Engineer: The target is a Knr4/Smi1-like domain-containing protein from Snodgrassella: MKHISKNDVINLIEQNQNLVDFGTAEDAVSTLHIKKAEDFLGLPFTDSYKWFLNHYTGGSICGDEIFSLYEGFDYYDSYNFNTDIAYSGDIVYHHIIKLKNKLRTDKQLFMFHSDIDGEFFFDYTKYENNECPIYIYWSEDESMFYAQNFLEFLYKRIKECQ

The starting binder is a nanobody: EVQLVESGGGLVQAGGSLRLSCAASGFTIRGYTATWYRQAPGKEREWVAAIGSAGIIDYADSVKGRFTISRDNSKNTVYLQMNSLKPEDTAVYYCNVVRFRGGKPTEEYWGQGTQVTVSS

Co-folded model of the target and the binder:
């Protein structure tokens, strides 16, 4: 794929509504919530990921959840107390758990999991122009390039589960 | 049509083991966060162990090291392996699953519970 536009993704979603279970812009978390998450992570969300949060909020592709921002999750309270696993689909929660267990680095922001294919993450060591490439750990120790940004990730993932 | 059914409870001596199962029918458990709770007579329901849709696991301090939660999506089932059981573990154990869409819970199911009794 040379370039995936927002319209390319919108059209693909519309044509494959049986494969996705996304929210809508009416359900989107507030700009304040996004900023709080970024401040806590010490990482700016990419433009393509924020576009998705604002238009679709979150949800799943073929039963696999894209990590998003859950209402009611208090990052500071959960960080200092027993974590409520009900927030395990929250991207900040996932990041905290990965760091707490020393499984990955603070420059790898995990955002999608597939039982078959593995764990997908934004590689912030390669953050540039408000975007990050996405890599996949398909085994415990090996990762590989998957997509140039979140728009390409969405497009490819939906195409692959057709 | 939709059901979530626990099994594997029973009477066991202290120090023994039991394996609880939580089987889903009428829906696919893949994509749900699964949680085991327990409730002893006269007590509030207590969170025990949970496994997220992406495989993140957490345990209550009281069972850490003794209990293991797992899931097998191909069998549409979640498990709780309980080792080194104590009389304090006596309770009805409940399975709960929650699915999220856009960061909001959209579906939640509870099982009817299975009794675990640990004799001294």
């Amino acid at each position: 794929m040379k370039h995936i536009s927002k319209n390319d993704v919108i059209n693909l979603i519309e044509q494959n509504q049986n494969l996705v279970d996304f929210g809508t812009a009416e359900d989107a978390v507030s700009t304040l919530h996004i900023k709080k998450a970024e401040d806590f992570l010490g990482l700016p969300f990419t433009d393509s990921y924020k576009w998705f949060l604002n238009h679709y909020t979150g949800g799943s592709i073929c039963g696999d959840e894209i990590f998003s921002l859950y209402e009611g999750f208090d990052y500071y309270d959960s960080y200092n107390f027993n974590t409520d696993i009900a927030y395990s689909g929250d991207i900040v929660y996932h990041h905290i758990i990965k760091l707490k267990n020393k499984l990955r680095t603070d420059k790898q922001l995990f955002m999608f999991h597939s039982d078959i294919d593995g764990e997908f993450f934004f590689d912030y060591t390669k953050y540039e122009n408000n975007e990050c490439p996405i890599y996949i750990y398909w085994s415990e120790d090996e990762s590989m390039f998957y997509a140039q940004n979140f728009l390409e990730f969405l497009y490819k993932r939906i195409k692959e589960c057709q | 049509e939709v059901q979530l059914v626990e099994s594997g409870g029973g009477l066991v001596q202290a120090g023994g083991s039991l394996r609880l199962s939580c089987a889903a029918s009428g829906f696919t458990i893949r994509g749900y966060t699964a949680t085991w709770y327990r409730q002893a007579p006269g007590k509030e329901r207590e969170w025990v162990a949970a496994i997220g849709s992406a495989g993140i696991i957490d345990y209550a301090d009281s069972v850490k090291g003794r209990f293991t939660i797992s899931r097998d999506n191909s069998k549409n089932t979640v498990y709780l392996q309980m080792n080194s059981l104590k009389p304090e573990d006596t309770a009805v154990y409940y399975c709960n699953v929650v699915r999220f869409r856009g960061g909001k819970p959209t579906e939640e199911y509870w099982g009817q519970g299975t009794q675990v009794t640990v004799s001294s």

What does the site offer?

Analyst: The target presents acidic D21, D27, D64 and E65, alongside nonpolar or aromatic F22, F67, I85, A86 and Y93. Numbering is sequential along each chain, with no antibody scheme. All structures and mutation effects here are inferred from computation rather than measured. Each candidate is compared with the reference, the best design so far.

Engineer: Take the binder mutations I56->W/G102->L, in CDR2 and CDR3. The start has no reliable pose, so their original contacts are unknown. What is the expected outcome?

Analyst: Probably diminished binding, by prediction. Both add hydrophobic bulk, but this candidate cannot be placed reliably either, so contacts offer no explanation.

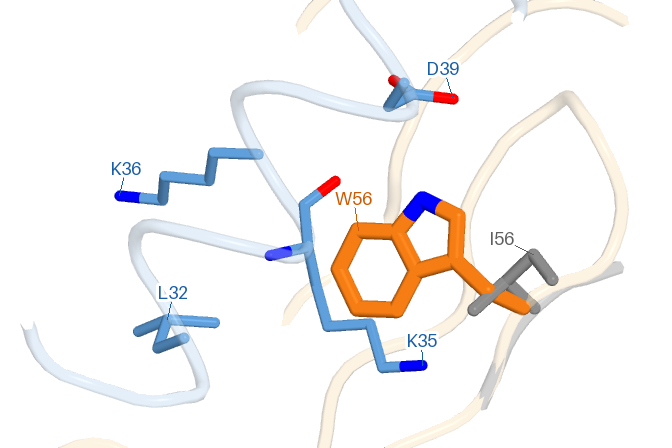
I56->W is shown near target L32, K35, K36 and D39, with the old binder laid onto the new pose, the old side chain gray, the new orange and target residues blue. Dashes in these pictures mark polar contacts in a single prediction; the description keeps to bonds found in a majority of the models.

Engineer: What is the net effect of D58->V, in CDR2, again with no known contacts?

Analyst: A predicted gain in binding, making this the reference. The nanobody now has a defined pose, with V58 against target I85. That nonpolar neighbor probably suits valine better than aspartate, whose charge is costly to bury.

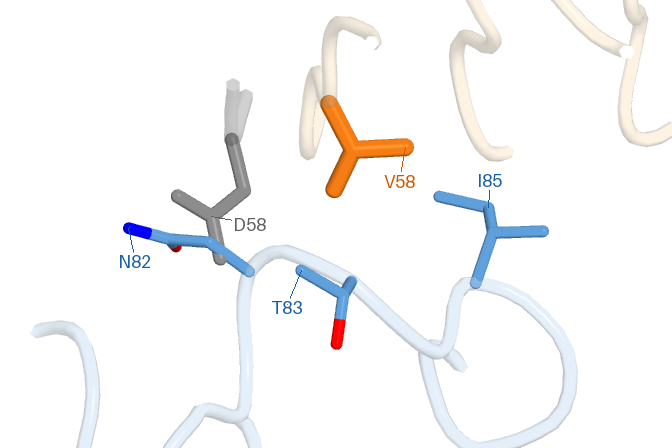
D58->V is shown with target N82, T83 and I85.

Engineer: In CDR1, R30 bonds to target C62's backbone and pairs with D64. In CDR3, R99 pairs with target D21 and hydrogen-bonds to S60. Binder I51 grazes target I85, and G102 skims the target around G58 and L69. Is weaker binding predicted for R30->K/I51->V/R99->I/G102->A?

Analyst: Yes, much weaker binding is predicted, with no dependable pose. Isoleucine cannot replace R99's salt bridge, a plausible cause, though the mutations are not separated.

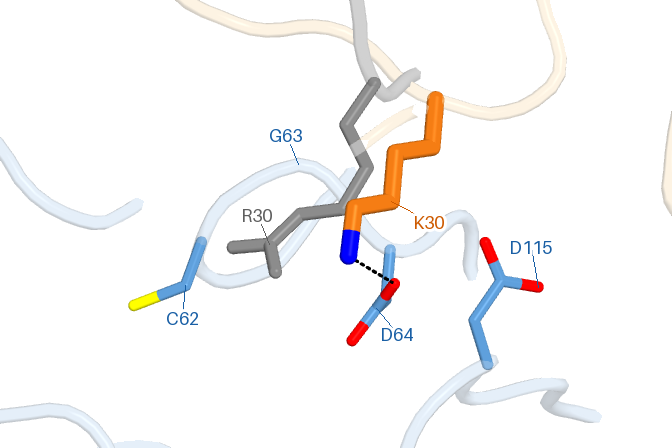
R30->K is shown with target C62, G63, D64 and D115.

Engineer: Consider T33->H/V58->I/F100->W/R101->N. Binder T33, in CDR1, and V58 touch target I85. In CDR3, F100 meets target A86, while R101 lies along target D21, F22 and G23, pairing with the aspartate. Does this raise, lower or preserve modelled binding?

Analyst: It sharply lowers predicted binding, and the placement becomes uncertain. Asparagine gives up a charge pair, and the larger side chains may crowd the target's helical surface.

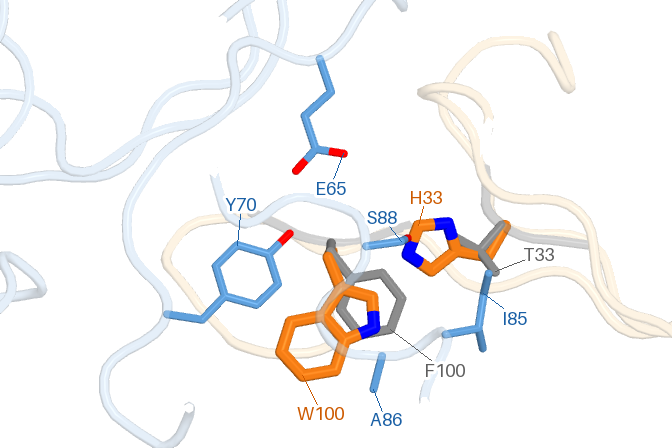
F100->W/T33->H is overlaid on the earlier pose near target E65, Y70, I85 and A86.

Engineer: Binder I56 rests against target S88, Y93 and H94, while R30, T33 and R101 make the contacts just described. Briefly, R30->K/T33->Y/I56->V/R101->K and binding?

Analyst: A large predicted improvement, and this becomes the reference. Y33 lies against target E65, I85 and A86, hydrogen-bonding to E65 and the backbone of G89. K30 retains the bonds to target C62 and D64 and touches G63. K101 keeps the D21 salt bridge and bonds to target F22's backbone. V56 meets target I85, S88 and Y93, while binder N73 loses its hydrogen bond to target D115. Tyrosine's ring and hydroxyl seem well matched to this mixed surface, but the gain belongs to the whole set.

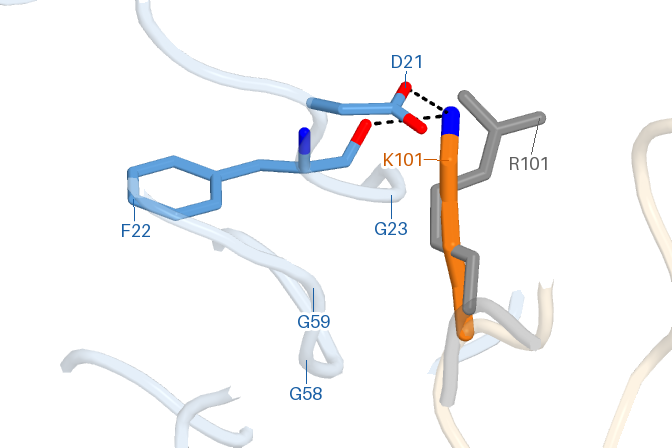
R101->K is shown with target D21, F22 and G23.

Engineer: In CDR2, G52 brushes target I85 and S88 near V56, and V58 touches target N82 and I85. In CDR3, K104 pairs with target D27. Is G52->A/V56->F/V58->W/K104->N expected to be a stronger or weaker binder?

Analyst: Far weaker in the prediction, with no settled pose. The aromatic rings may overfill the space around target I85, and a salt bridge is sacrificed too.

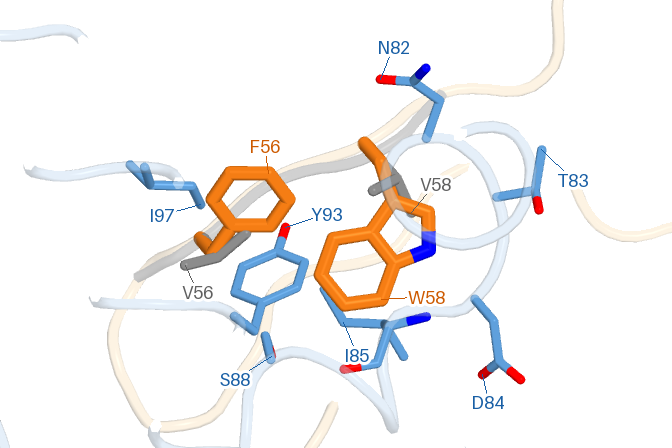
V56->F/V58->W is overlaid on the earlier pose near target N82, I85, S88 and Y93.

Engineer: What outcome is expected from G31->L/R99->A/G102->R/G103->Q? R99 engages target D21 and S60. The glycines make only light contact, G31 with target G63, and G102 and G103 around target Y70.

Analyst: Greatly diminished binding is expected, and no contacts can be trusted. Alanine removes the charge facing D21, while replacing glycines may restrict the turns these loops can make.

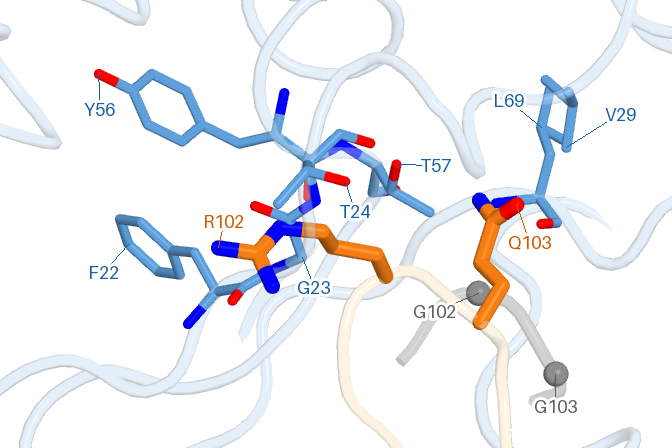
G102->R/G103->Q is overlaid on the earlier pose near target F22, G23, T57 and L69.

Engineer: K30 contacts target C62, G63 and D64. What is the net effect of K30->S alone?

Analyst: A large net loss in predicted binding, leaving the pose unresolved. Here the position is isolated. Serine is short and neutral, so the likely explanation is that pairing with D64 takes a long, positive side chain, as both lysine and arginine provide.

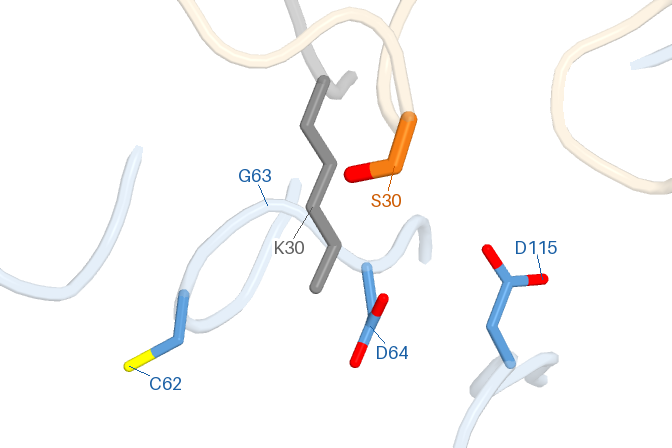
K30->S is shown with target C62, G63, D64 and D115.

Engineer: K30->S/G102->R removes that same lysine and puts a positive charge where glycine skims target T57 and S68 through Y70. Is it expected to bind less well than the reference?

Analyst: Yes, far weaker binding is predicted, again without a clear placement. Arginine at 102 fails to compensate. Since K30->S is so damaging alone, this says little about whether the arginine does harm itself.

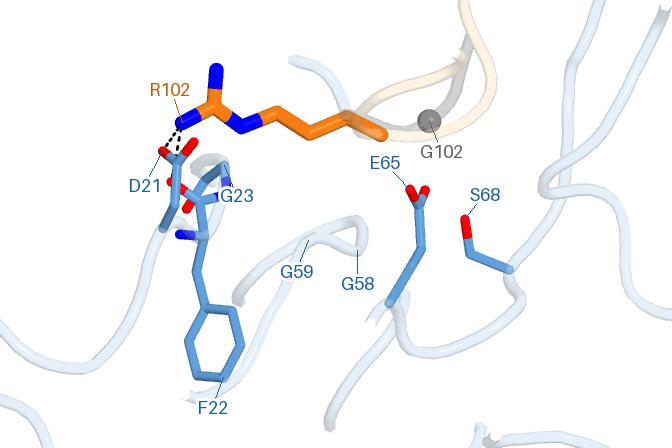
G102->R is shown with target D21, F22, E65 and S68.

Engineer: Consider T35->A/G52->Y/V56->H/K101->E. Binder T35 and G52 graze target I85, V56 sits against it, and K101 engages target D21 and F22. Is computed binding raised, lowered or preserved?

Analyst: Greatly lowered, by prediction, with no credible pose. Glutamate at 101 would face the like charge of D21, and tyrosine at 52 may not fit. Either could contribute.

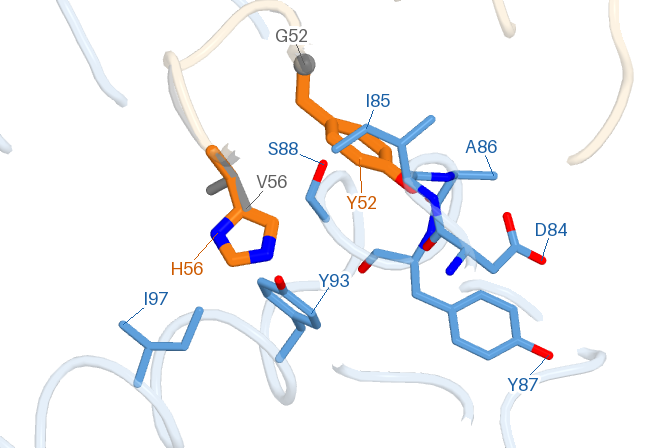
V56->H/G52->Y is overlaid on the earlier pose near target I85, S88 and Y93.

Engineer: Binder G31 brushes target G63, Y33 bonds to target E65 and G89, R99 pairs with target D21, and F100 touches target A86. Briefly, G31->H/Y33->L/R99->I/F100->L and binding?

Analyst: It severely impairs modelled binding, and the interface is no longer defined. Leucine at 33 and isoleucine at 99 offer only hydrocarbon where the target presents carboxylates, which may explain part of the loss.

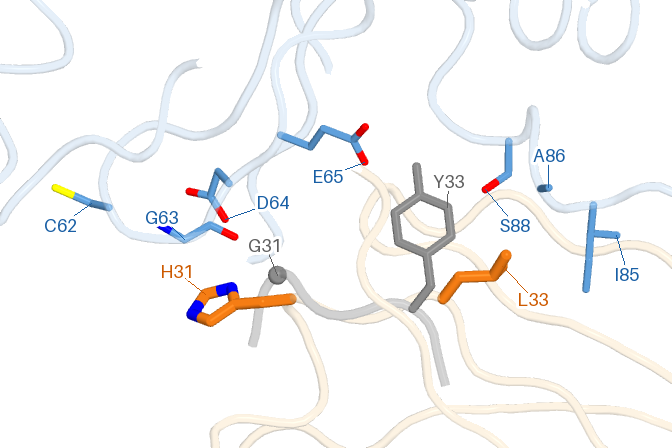
Y33->L/G31->H is shown with target G63, E65, I85 and A86.

Engineer: G52->F/K101->F replaces the glycine beside target I85 and S88, and the lysine on target D21 and F22. Is it predicted to be stronger or weaker?

Analyst: Much weaker, as computed, with no reliable pose. Phenylalanine could in principle stack with F22, but it cannot pair with D21. A ring at 52 may also hold the surfaces apart.

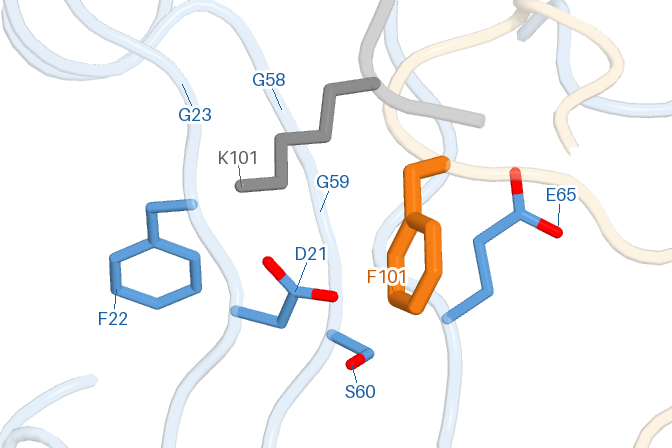
K101->F is shown with target D21, F22 and G23.

Engineer: What is the expected outcome of K30->R/G52->A/R99->S/K104->S? The charged residues pair with target D64, D21 and D27, respectively, and G52 lies beside target I85.

Analyst: A steep drop in predicted binding, and the placement is uncertain. Arginine at 30 reaches D64 in an earlier reference, so suspicion falls more on the charges lost from CDR3 or the added methyl at 52.

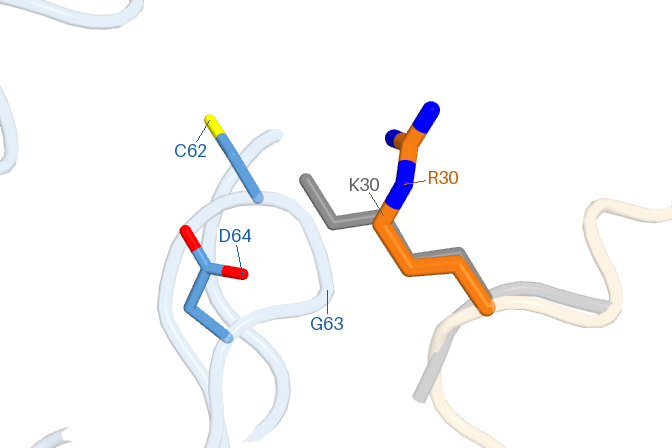
K30->R is overlaid on the earlier pose near target C62, G63 and D64.

Engineer: K101->Q/G102->K moves the positive charge from the residue facing target D21 to the one skimming target T57 and Y70. What is the net effect?

Analyst: A heavy predicted loss, without a trustworthy pose. Overall charge is unchanged, which suggests that its exact position matters, that the loop needs glycine at 102, or both.

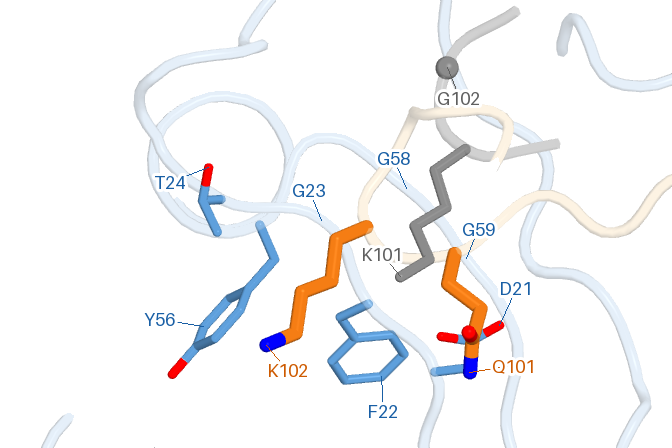
G102->K/K101->Q is overlaid on the earlier pose near target D21, F22, G23 and G58.

Engineer: In CDR2, I51 just reaches target I85, while A54 nestles against target F67 and H113. Is I51->M/A54->L expected to bind less well than the reference?

Analyst: Yes, its predicted binding is much weaker, and no clear pose remains. Both residues stay nonpolar, so shape is the likelier problem. Leucine may exceed the room beside F67, or methionine may disturb the loop's support.

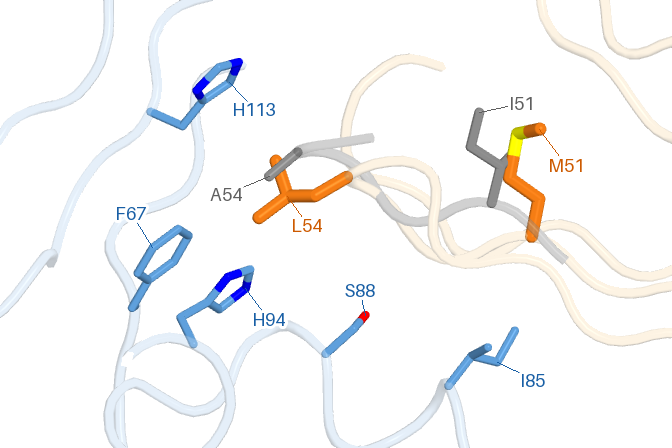
A54->L/I51->M is shown with target F67, I85 and H113.

Engineer: Consider Y33->I/V58->Y. Y33 spans target E65, I85, A86 and G89, and V58 meets target N82 and I85. Does this raise, lower or preserve modelled binding?

Analyst: It lowers predicted binding greatly, leaving the contacts unknown. Isoleucine cannot make tyrosine's hydrogen bonds, and a ring at 58 may be too bulky, though their effects cannot be separated.

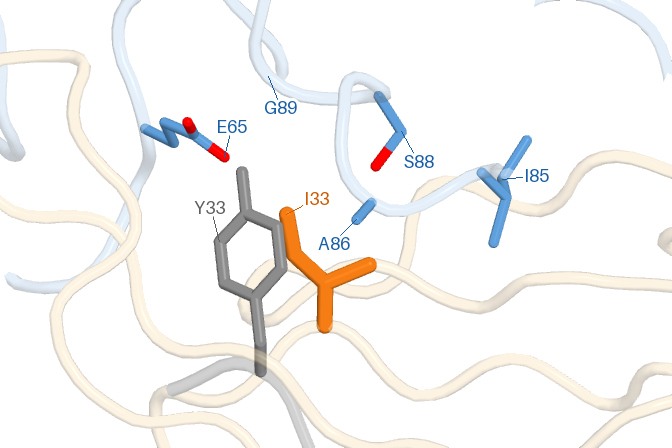
Y33->I is shown with target E65, I85, A86 and G89.

Engineer: V58 touches target N82 and I85, and F100 rests on target A86. Briefly, V58->L/F100->P and binding?

Analyst: It improves predicted binding and becomes the reference. L58 extends along target N82, T83, D84 and I85, while P100 sits against target E65. Leucine may fill its space better, and proline may stiffen CDR3, but neither is isolated. The gain comes despite losing R99's hydrogen bond to target S60 and K104's salt bridge to target D27, so those appear dispensable.

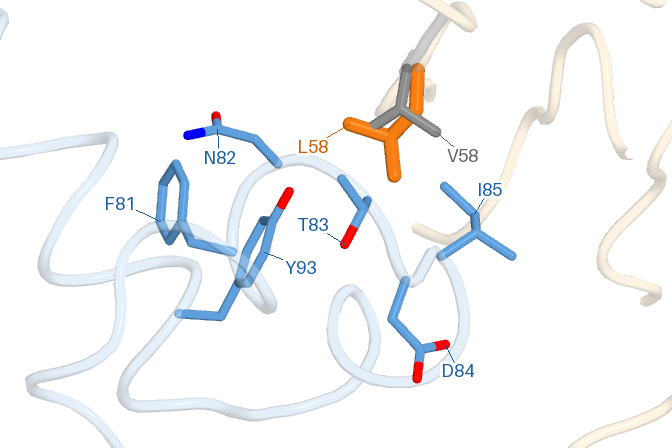
V58->L is shown with target N82, T83, D84 and I85.

Engineer: Binder A54 touches target F67 and H113, L58 and P100 sit as just described, and G103 grazes target Y70. Is A54->P/L58->G/P100->A/G103->Y expected to be stronger or weaker?

Analyst: Far weaker by prediction, with no dependable placement. Glycine strips away leucine's packing, and every mutation here changes backbone freedom by adding or removing a proline or glycine, which may reshape both loops.

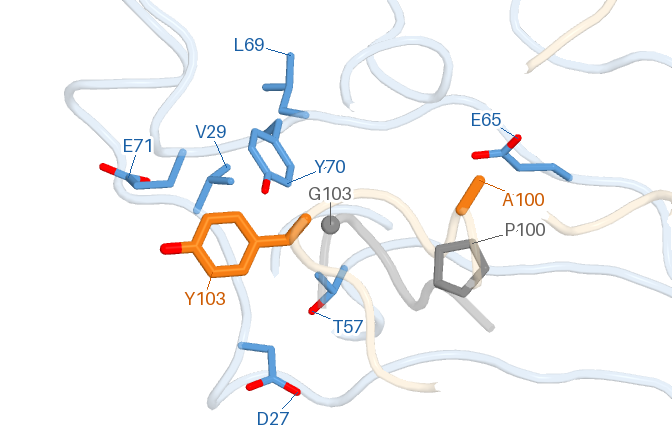
G103->Y/P100->A is shown with target D27, E65, L69 and Y70.

Engineer: Which design is best overall?

Analyst: The one carrying R30->K/T33->Y/I56->V/D58->L/F100->P/R101->K relative to the start. Its predicted binding is far better, and its modelled interface is confident: EVQLVESGGGLVQAGGSLRLSCAASGFTIKGYYATWYRQAPGKEREWVAAIGSAGVILYADSVKGRFTISRDNSKNTVYLQMNSLKPEDTAVYYCNVVRPKGGKPTEEYWGQGTQVTVSS

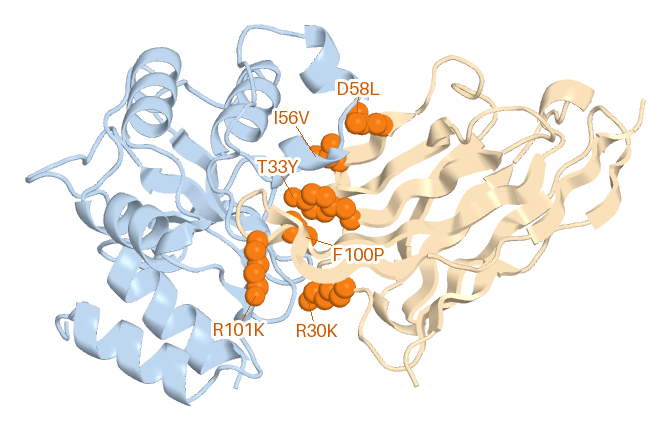
The final complex shows the target in pale blue and the binder in pale orange, with side chains that differ from the start as orange spheres.

Engineer: What does this target want from a binder?

Analyst: The predictions favor long, positive side chains at particular spots: binder K30 facing target D64, and binder R99 and K101 facing target D21. The evidence is cleanest at 30, where serine alone causes a large loss. They also favor tyrosine at 33, lying on target I85 and A86 while bonding to E65 and G89.

In CDR2, they favor small to medium aliphatic side chains. Binder A50, V56 and L58 gather around target I85, and A54 fits against target F67 and H113. At 58, exchanging aspartate for valine helps by itself. Binder S53 bonds to target E65 and S88, and framework W47 touches target T83, though neither is varied. Proline at 100, against target E65, is favored together with L58.

The predictions argue against removing the charges at 30, 99 or 101, replacing Y33 with an aliphatic residue, putting aromatic rings at 56 or 58, and enlarging A54 or the glycines at 31, 52, 102 and 103. Apart from position 30, those cautions rest on combined mutations, so each is less certain individually.